# Mutating a minibinder against a DsbA family protein

The target was a DsbA family protein from Gammaproteobacteria.

Target sequence: MNNIEFFHDAVCGWCYLLSPRLHEIARRFDVKIIHRCFVLERNENDLAARFVTLENAKINALKQWEQCKLFSENPSLINIEGMRQASFSYPCGLYAAIAAKAAEQLGGQRGHWRFFDAVQYAHLYQNRNISDIPVLLDVAESVGFSKQTFINVMASRRTANAVNKDNDRAVELGVRSVPSVLINERQLISQTLSIEQLEALFKARG

Starting minibinder: MREFEINSQKELEEKEKELQKTLKIGEVVLLRVRTYMPDGEELYEYELKAKRGKSGKVVYYFPDDELTEEERERLLR

Computed backbone of the complex, before any changes:
Amino acid sequence: MNNIEFFHDAVCGWCYLLSPRLHEIARRFDVKIIHRCFVLERNENDLAARFVTLENAKINALKQWEQCKLFSENPSLINIEGMRQASFSYPCGLYAAIAAKAAEQLGGQRGHWRFFDAVQYAHLYQNRNISDIPVLLDVAESVGFSKQTFINVMASRRTANAVNKDNDRAVELGVRSVPSVLINERQLISQTLSIEQLEALFKARG
Amino acid sequence: MREFEINSQKELEEKEKELQKTLKIGEVVLLRVRTYMPDGEELYEYELKAKRGKSGKVVYYFPDDELTEEERERLLR
Repeated sequence: MNNIEFFHDAVCGWCYLLSPRLHEIARRFDVKIIHRCFVLERNENDLAARFVTLENAKINALKQWEQCKLFSENPSLINIEGMRQASFSYPCGLYAAIAAKAAEQLGGQRGHWRFFDAVQYAHLYQNRNISDIPVLLDVAESVGFSKQTFINVMASRRTANAVNKDNDRAVELGVRSVPSVLINERQLISQTLSIEQLEALFKARG
Repeated sequence: MREFEINSQKELEEKEKELQKTLKIGEVVLLRVRTYMPDGEELYEYELKAKRGKSGKVVYYFPDDELTEEERERLLR
């Protein structure tokens, strides 16, 4: 069976474009998707170190969202002005990664994928603060998890270890950006592939 | 140790509410949870322990969690 390891960060607009493409390919070609969290900035200090100020971090992110919108199958589901006007700093992906691995502990890879897509919708379309635990719990509830169980699992050592294991895997493979996909444990591609490019990877030559 | 079978997210939420009212300080129970994701086809199973700590809060944790009671309570504050 073919597999794809999908390295992602919930704050990334390019991951938002790639995720539905990967799931369509998985359905069509019977490919297993393994979701891996890879968080570039873990807190506001990391964002400030990279972008000088938190305001610059948001400005830079929204320039990327403008590009995502040009390449999206659903550009109306990216709300740039809503995020620009939001009262909170551009979020970091750490708590969303912890929440995605909590979803994985409670529902496997299907739980992870559904949570990840829902939290990206909350981020890119609804412009909610996905660094905010109450927001993450609302998202978890929306995909079928108990909030009380979810927050307890987010706090578990097991979930923290799962996040660290995904990051260690990314470092081992030389992943330096998101999205990245590892095809059949051999081919690492660090770009947002189109559906046509993904199809070409799995079509038999005949 | 009392053990409960939970067969839906709704049942889990109901049991959580019941335990918040009735679990004695220091008492530990086991929940065997069997649920489906909302798109309905894959059964997922896990176990959780629930304990009411000295603070009165009920905390939920995996049976193989190596945290001490104090560490667990701090993480949930």

All structures and binding outcomes below were computed, and none was measured.

## 1. Y46F

Y46F was computed to be unfavorable, so the starting sequence remained the working design. The binder's Tyr46, on the third strand, had rested against target Leu106. Without its hydroxyl, the binder could not be placed reliably, a result the old contact did not explain.

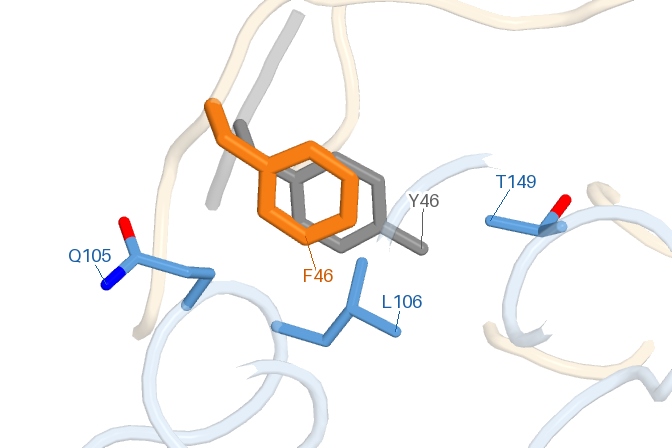
Y46F with target Gln105, Leu106 and Thr149, showing the old side chain in gray, the new in orange and target residues in blue. In every panel, a dashed line is a polar contact in that particular model; a bond that most other predictions lack is treated as absent in the text.

## 2. Q9E

Q9E gave a poorer predicted binder and was dropped. Gln9, in the binder's first helix, had lain against target Gly144, whereas the mutant's binding position was uncertain. Exchanging a neutral amide for a negative charge may have been costly so near the target's backbone.

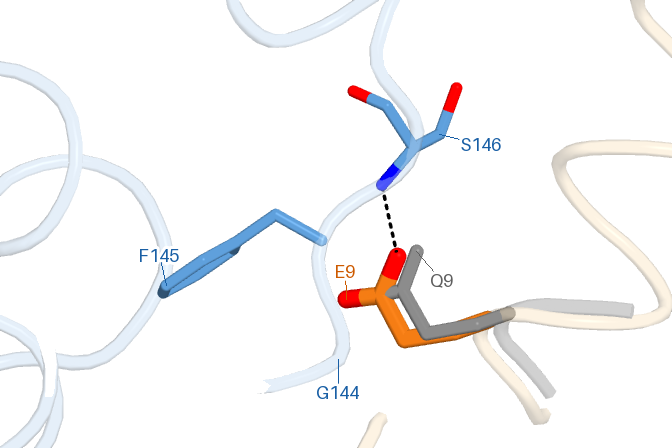
Q9E beside target Gly144, Phe145 and Ser146.

## 3. D39E

D39E was computed to be about neutral and was not kept. The binder's loop residue Asp39 had formed salt bridges with target Arg110 and Arg114, while the longer glutamate only grazed Arg110. These charge pairs apparently contributed little.

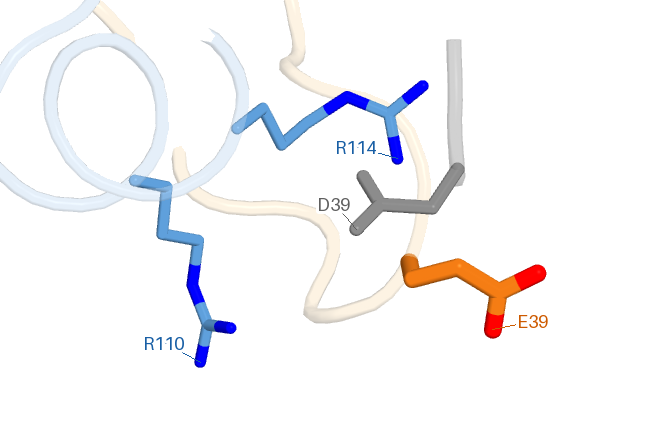
D39E near target Arg110 and Arg114.

## 4. F62Y

The F62Y mutant was a far poorer predicted binder and was discarded. From a binder loop, Phe62 had nestled among target Gln105, Val153 and Arg158. Tyrosine left no dependable model of the complex, perhaps because this site lacked room or a partner for a hydroxyl.

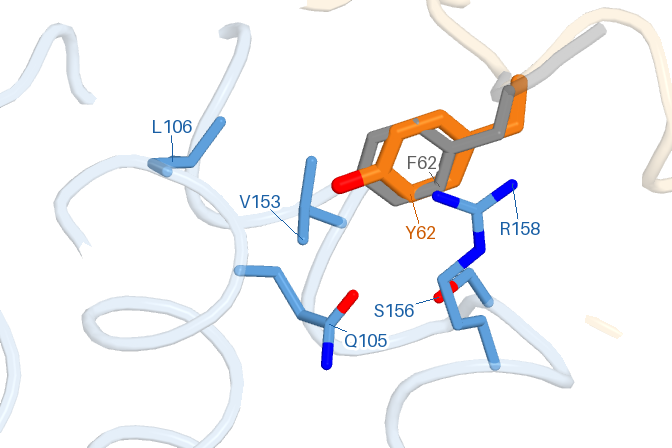
F62Y among target Gln105, Leu106, Val153 and Arg158.

## 5. G53L and D65E

Together, G53L and D65E were computed to be favorable, and both entered the working design. Binder position 53, on the third strand, made no lasting target contact before or after. In a binder loop, Asp65 had only brushed target Ser156 and Arg157, but Glu65 leaned on Ser156 and hydrogen-bonded to the backbone of Arg157 and Arg158. Its longer reach may have helped, although neither mutation was tested alone.

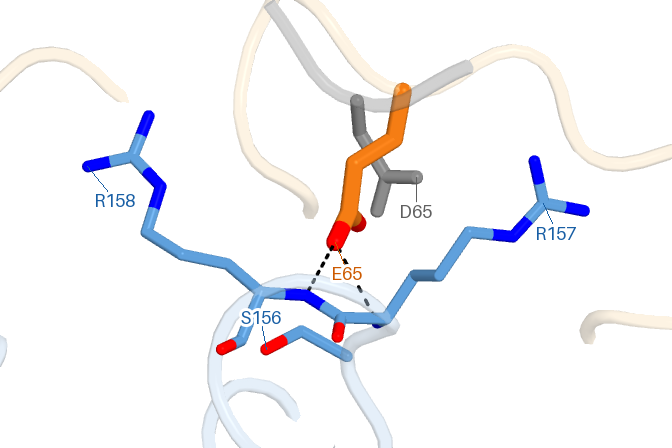
D65E alongside target Ser156, Arg157 and Arg158.

## 6. Y44F

Y44F produced a far better predicted binder, which became the working design. On the binder's third strand, Tyr44 had touched target Gly107 and Gly108, hydrogen-bonding to the Gly107 backbone. Phe44 instead lay against target Gly107, Gly111 and Phe145. Glycines leave a helix surface open, which probably suited a flat, nonpolar ring. Elsewhere, binder Gln9 gained hydrogen bonds to the backbone of target Glu141 and Phe145, while binder Asp39 lost its salt bridge to Arg110.

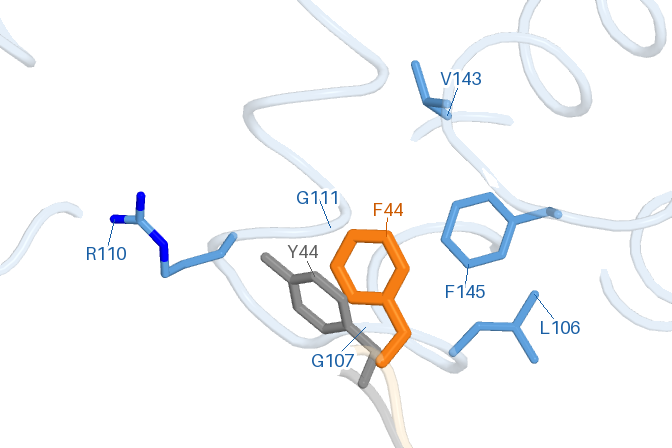
Y44F near target Gly107, Gly111 and Phe145, with the old binder overlaid on the new pose.

## 7. L12N and F44G

Combining L12N with F44G was computed to be strongly unfavorable, and neither was kept. In the binder's first helix, Leu12 had pressed on target Ser146, which Asn12 scarcely reached. Gly44, lacking a side chain, only skimmed target Leu106 and Gly107. Lost nonpolar packing was a likely cause, but the two effects could not be separated.

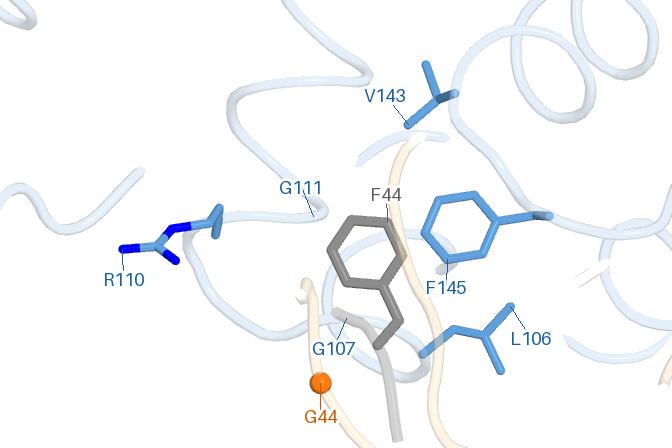
F44G facing target Leu106, Gly107, Gly111 and Phe145.

## 8. E16Q

E16Q made a much poorer predicted binder and was rejected. Glu16, in the binder's first helix, had hydrogen-bonded to target Ser146 and Thr149 and touched Gln148. Gln16 preserved those contacts but lost a further bond to the Thr149 backbone, and binder Gln9 lost its backbone bonds too. This cluster of hydrogen-bond donors seemed to prefer a carboxylate, whose oxygens are both acceptors.

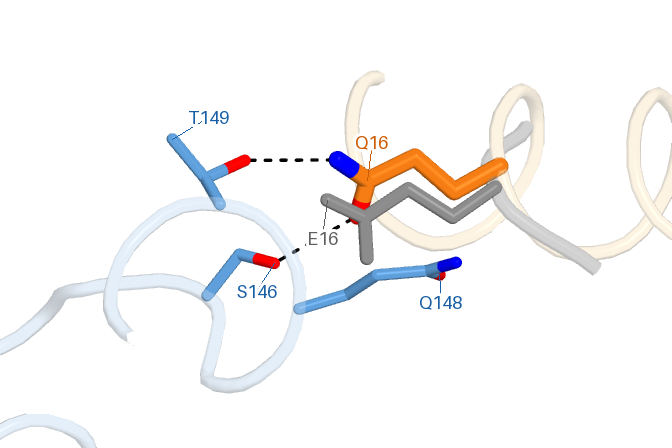
E16Q with target Ser146, Gln148 and Thr149.

## 9. E13R

Predicted binding hardly changed with E13R, so the working design stood. Glu13, in the binder's first helix, had sat near the like charge of target Glu141. Arginine removed that pairing but made only glancing contact with Glu141 and Ser146, suggesting that the repulsion had been minor.

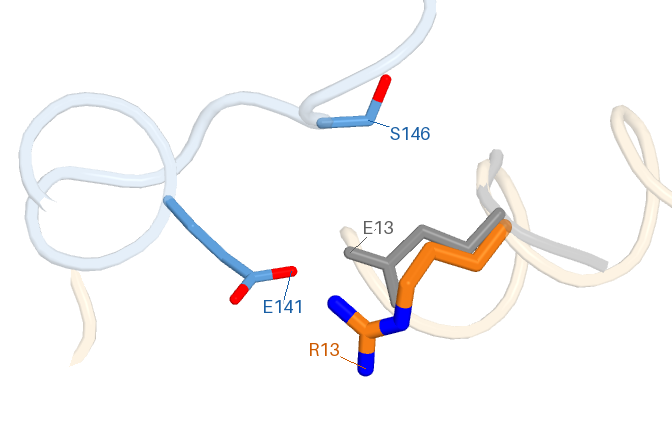
E13R near target Glu141 and Ser146.

## 10. F44T

F44T was computed to be unfavorable, and Phe44 stayed. The binder shifted, with Thr44 touching target Leu106 and Gly107 and hydrogen-bonding to the Gly108 backbone. That bond apparently could not replace the ring's packing against target Gly111 and Phe145.

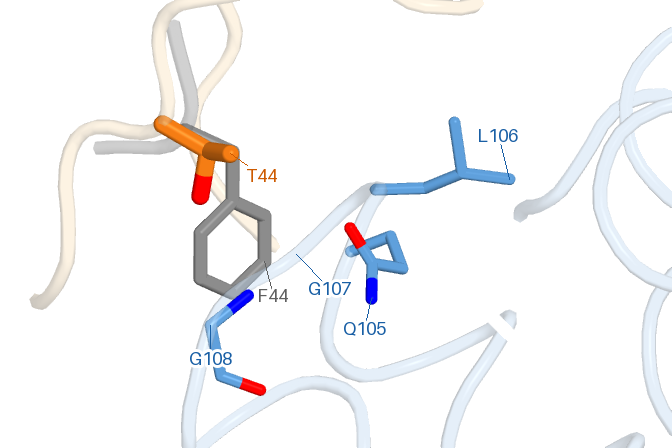
F44T beside target Leu106, Gly107 and Gly108, with the old binder overlaid on the new pose.

## 11. F62S and L75M

The mutant carrying F62S and L75M was a far poorer predicted binder and was set aside. Binder Phe62 had contacted target Gln105, Leu106, Val153 and Arg158, while Leu75, in the binder's second helix, had met target Ala155. No trustworthy bound arrangement emerged. Given F62Y, losing the phenylalanine was a plausible cause, though L75M could have contributed.

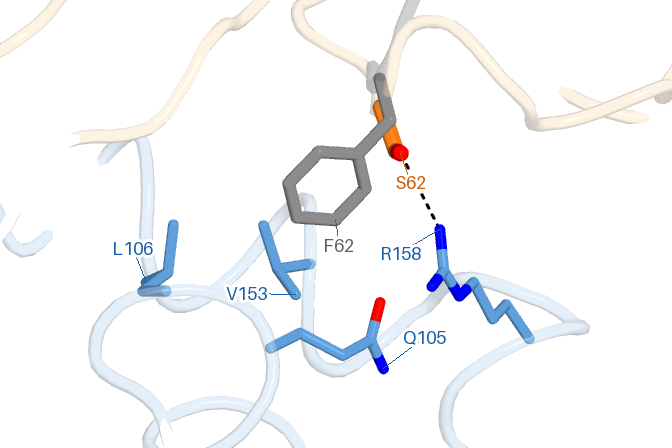
F62S among target Gln105, Leu106, Val153 and Arg158.

## 12. Y60S

Y60S was computed to be highly unfavorable and was not retained. On the binder's fourth strand, Tyr60 had covered target Gln148 and Asn152 and bonded to Asn152 through its own backbone. Serine still hydrogen-bonded to Asn152 but lost the packing, suggesting that the ring's broad surface mattered even against polar residues.

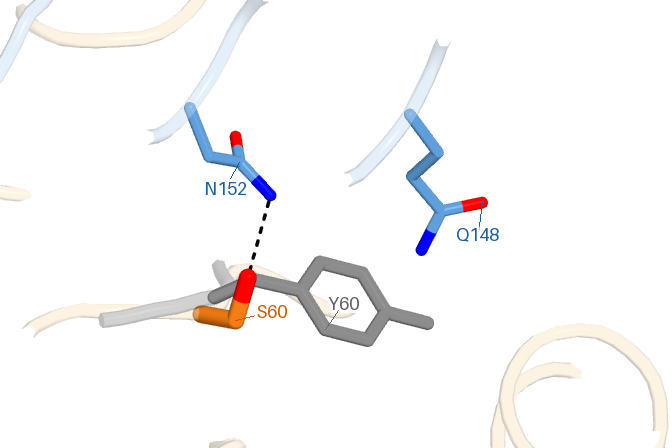
Y60S next to target Gln148 and Asn152.

## 13. T68I

T68I yielded a better predicted binder and joined the working design. The binder's loop residue Thr68 had no persistent target contact, whereas Ile68 settled against target Arg157, plausibly using the nonpolar stem of the arginine. Binder Glu65 also gained a hydrogen bond to target Ser156, and binder Arg72 and Leu76 reached target Ala155 and Ile151, respectively.

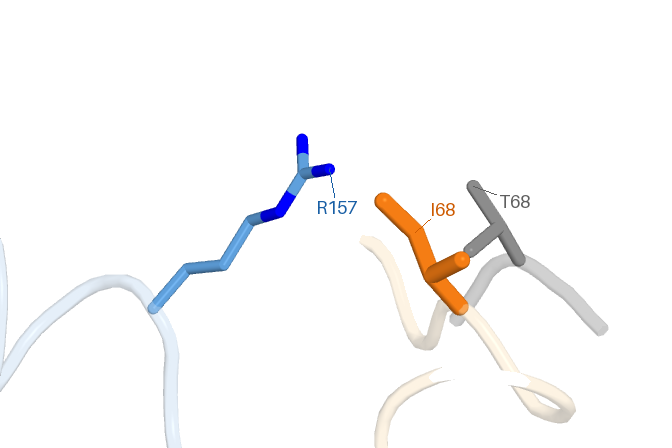
T68I beside target Arg157.

## 14. Y36D and Y46F

Pairing Y36D with Y46F was computed to be unfavorable, so both tyrosines remained. Tyr36, on the binder's second strand, had lightly touched target Gly144, and aspartate held no stable contact. Binder Phe46 still met target Leu106 but lost the tyrosine's contact with Thr149. This fit the earlier Y46F result and suggested a role for the hydroxyl, without excluding a cost from Y36D.

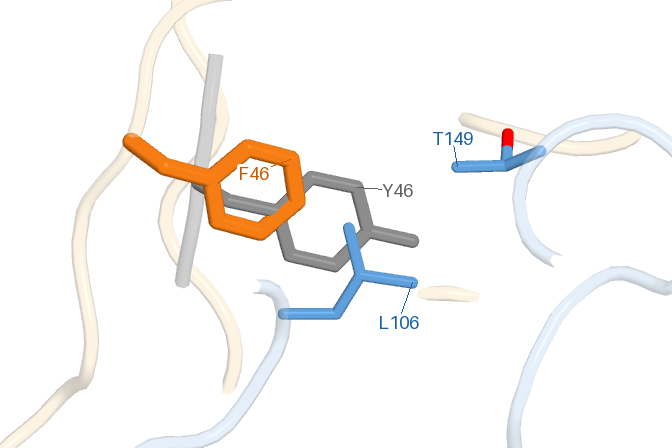
Y46F with target Leu106 and Thr149.

## 15. Q9N and R72Y

With Q9N and R72Y, the design was a much poorer predicted binder, and both were dropped. Binder Gln9 had bonded to the backbone of target Glu141 and Phe145, while the shorter Asn9 bonded to that of Ser146. In the binder's second helix, Tyr72 touched target Ala155 and Ser156 but lacked the arginine's hydrogen bond to Asn152. Either change, or both, could have been responsible.

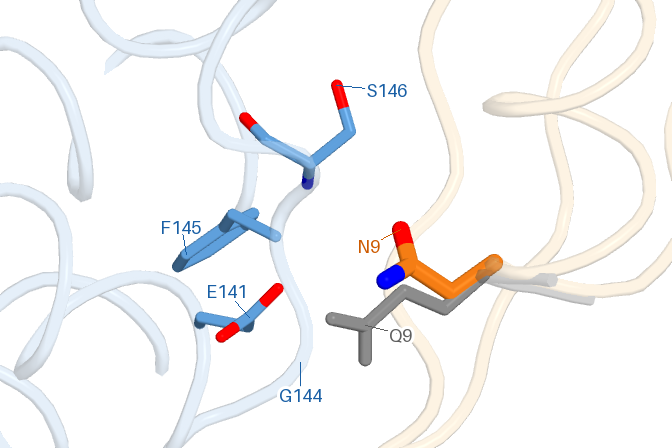
Q9N near target Glu141, Gly144, Phe145 and Ser146.

## 16. L75W

L75W was computed to be roughly neutral and was not adopted. Binder Leu75 had touched only target Ala155, while tryptophan also reached Tyr95, Ile133, Ile151 and Met154. However, binder Gln9 lost its backbone bonds and Leu12 left target Ser146, possibly offsetting the wider contact.

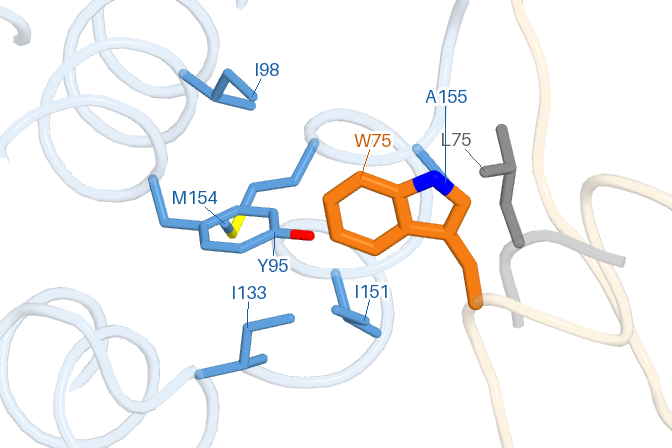
L75W among target Tyr95, Ile133, Ile151, Met154 and Ala155.

## 17. L76A

L76A led to a poorer predicted binder and was discarded. From the binder's second helix, Leu76 had lain across target Ile151, Asn152 and Ala155. Alanine kept no regular contact, probably because it was too short to span the gap.

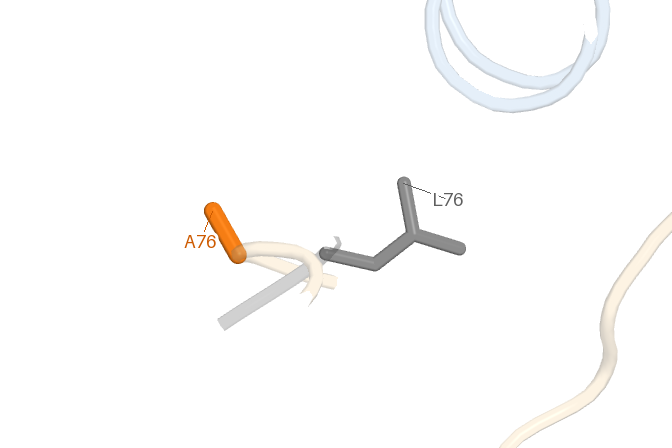
L76A with the old binder overlaid on the new pose and no target residue close enough to draw.

## The final design and what the target favored

The best design carried Y44F, G53L, D65E and T68I. It was a far better predicted binder than the start, with a confidently modelled interface.

Final sequence: MREFEINSQKELEEKEKELQKTLKIGEVVLLRVRTYMPDGEELFEYELKAKRLKSGKVVYYFPDEELIEEERERLLR

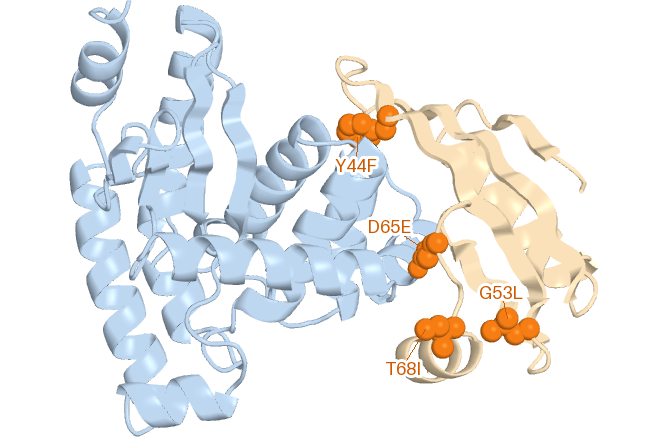
The final complex, with the target pale blue, the binder pale orange and the mutated side chains as orange spheres.

The predictions favored an interface carried by the binder's aromatic rings: Phe44 over target Gly107, Gly111 and Phe145, Phe62 by target Val153, Tyr46 by target Leu106 and Thr149, and Tyr60 on target Asn152. Sizable aliphatic side chains suited binder positions 68 and 76.

Among the binder's polar residues, they favored a carboxylate at 16 for target Ser146 and Thr149, and glutamine at 9 for the nearby backbone. Glu65 was supported only in combination with Leu53.

They argued against shrinking binder residues 44, 60 or 76, adding a hydroxyl to the rings at 44 or 62, removing the one at 46, neutralizing Glu16 or making position 9 acidic. Reversing the charge at 13, lengthening Asp39 and enlarging Leu75 brought no predicted gain.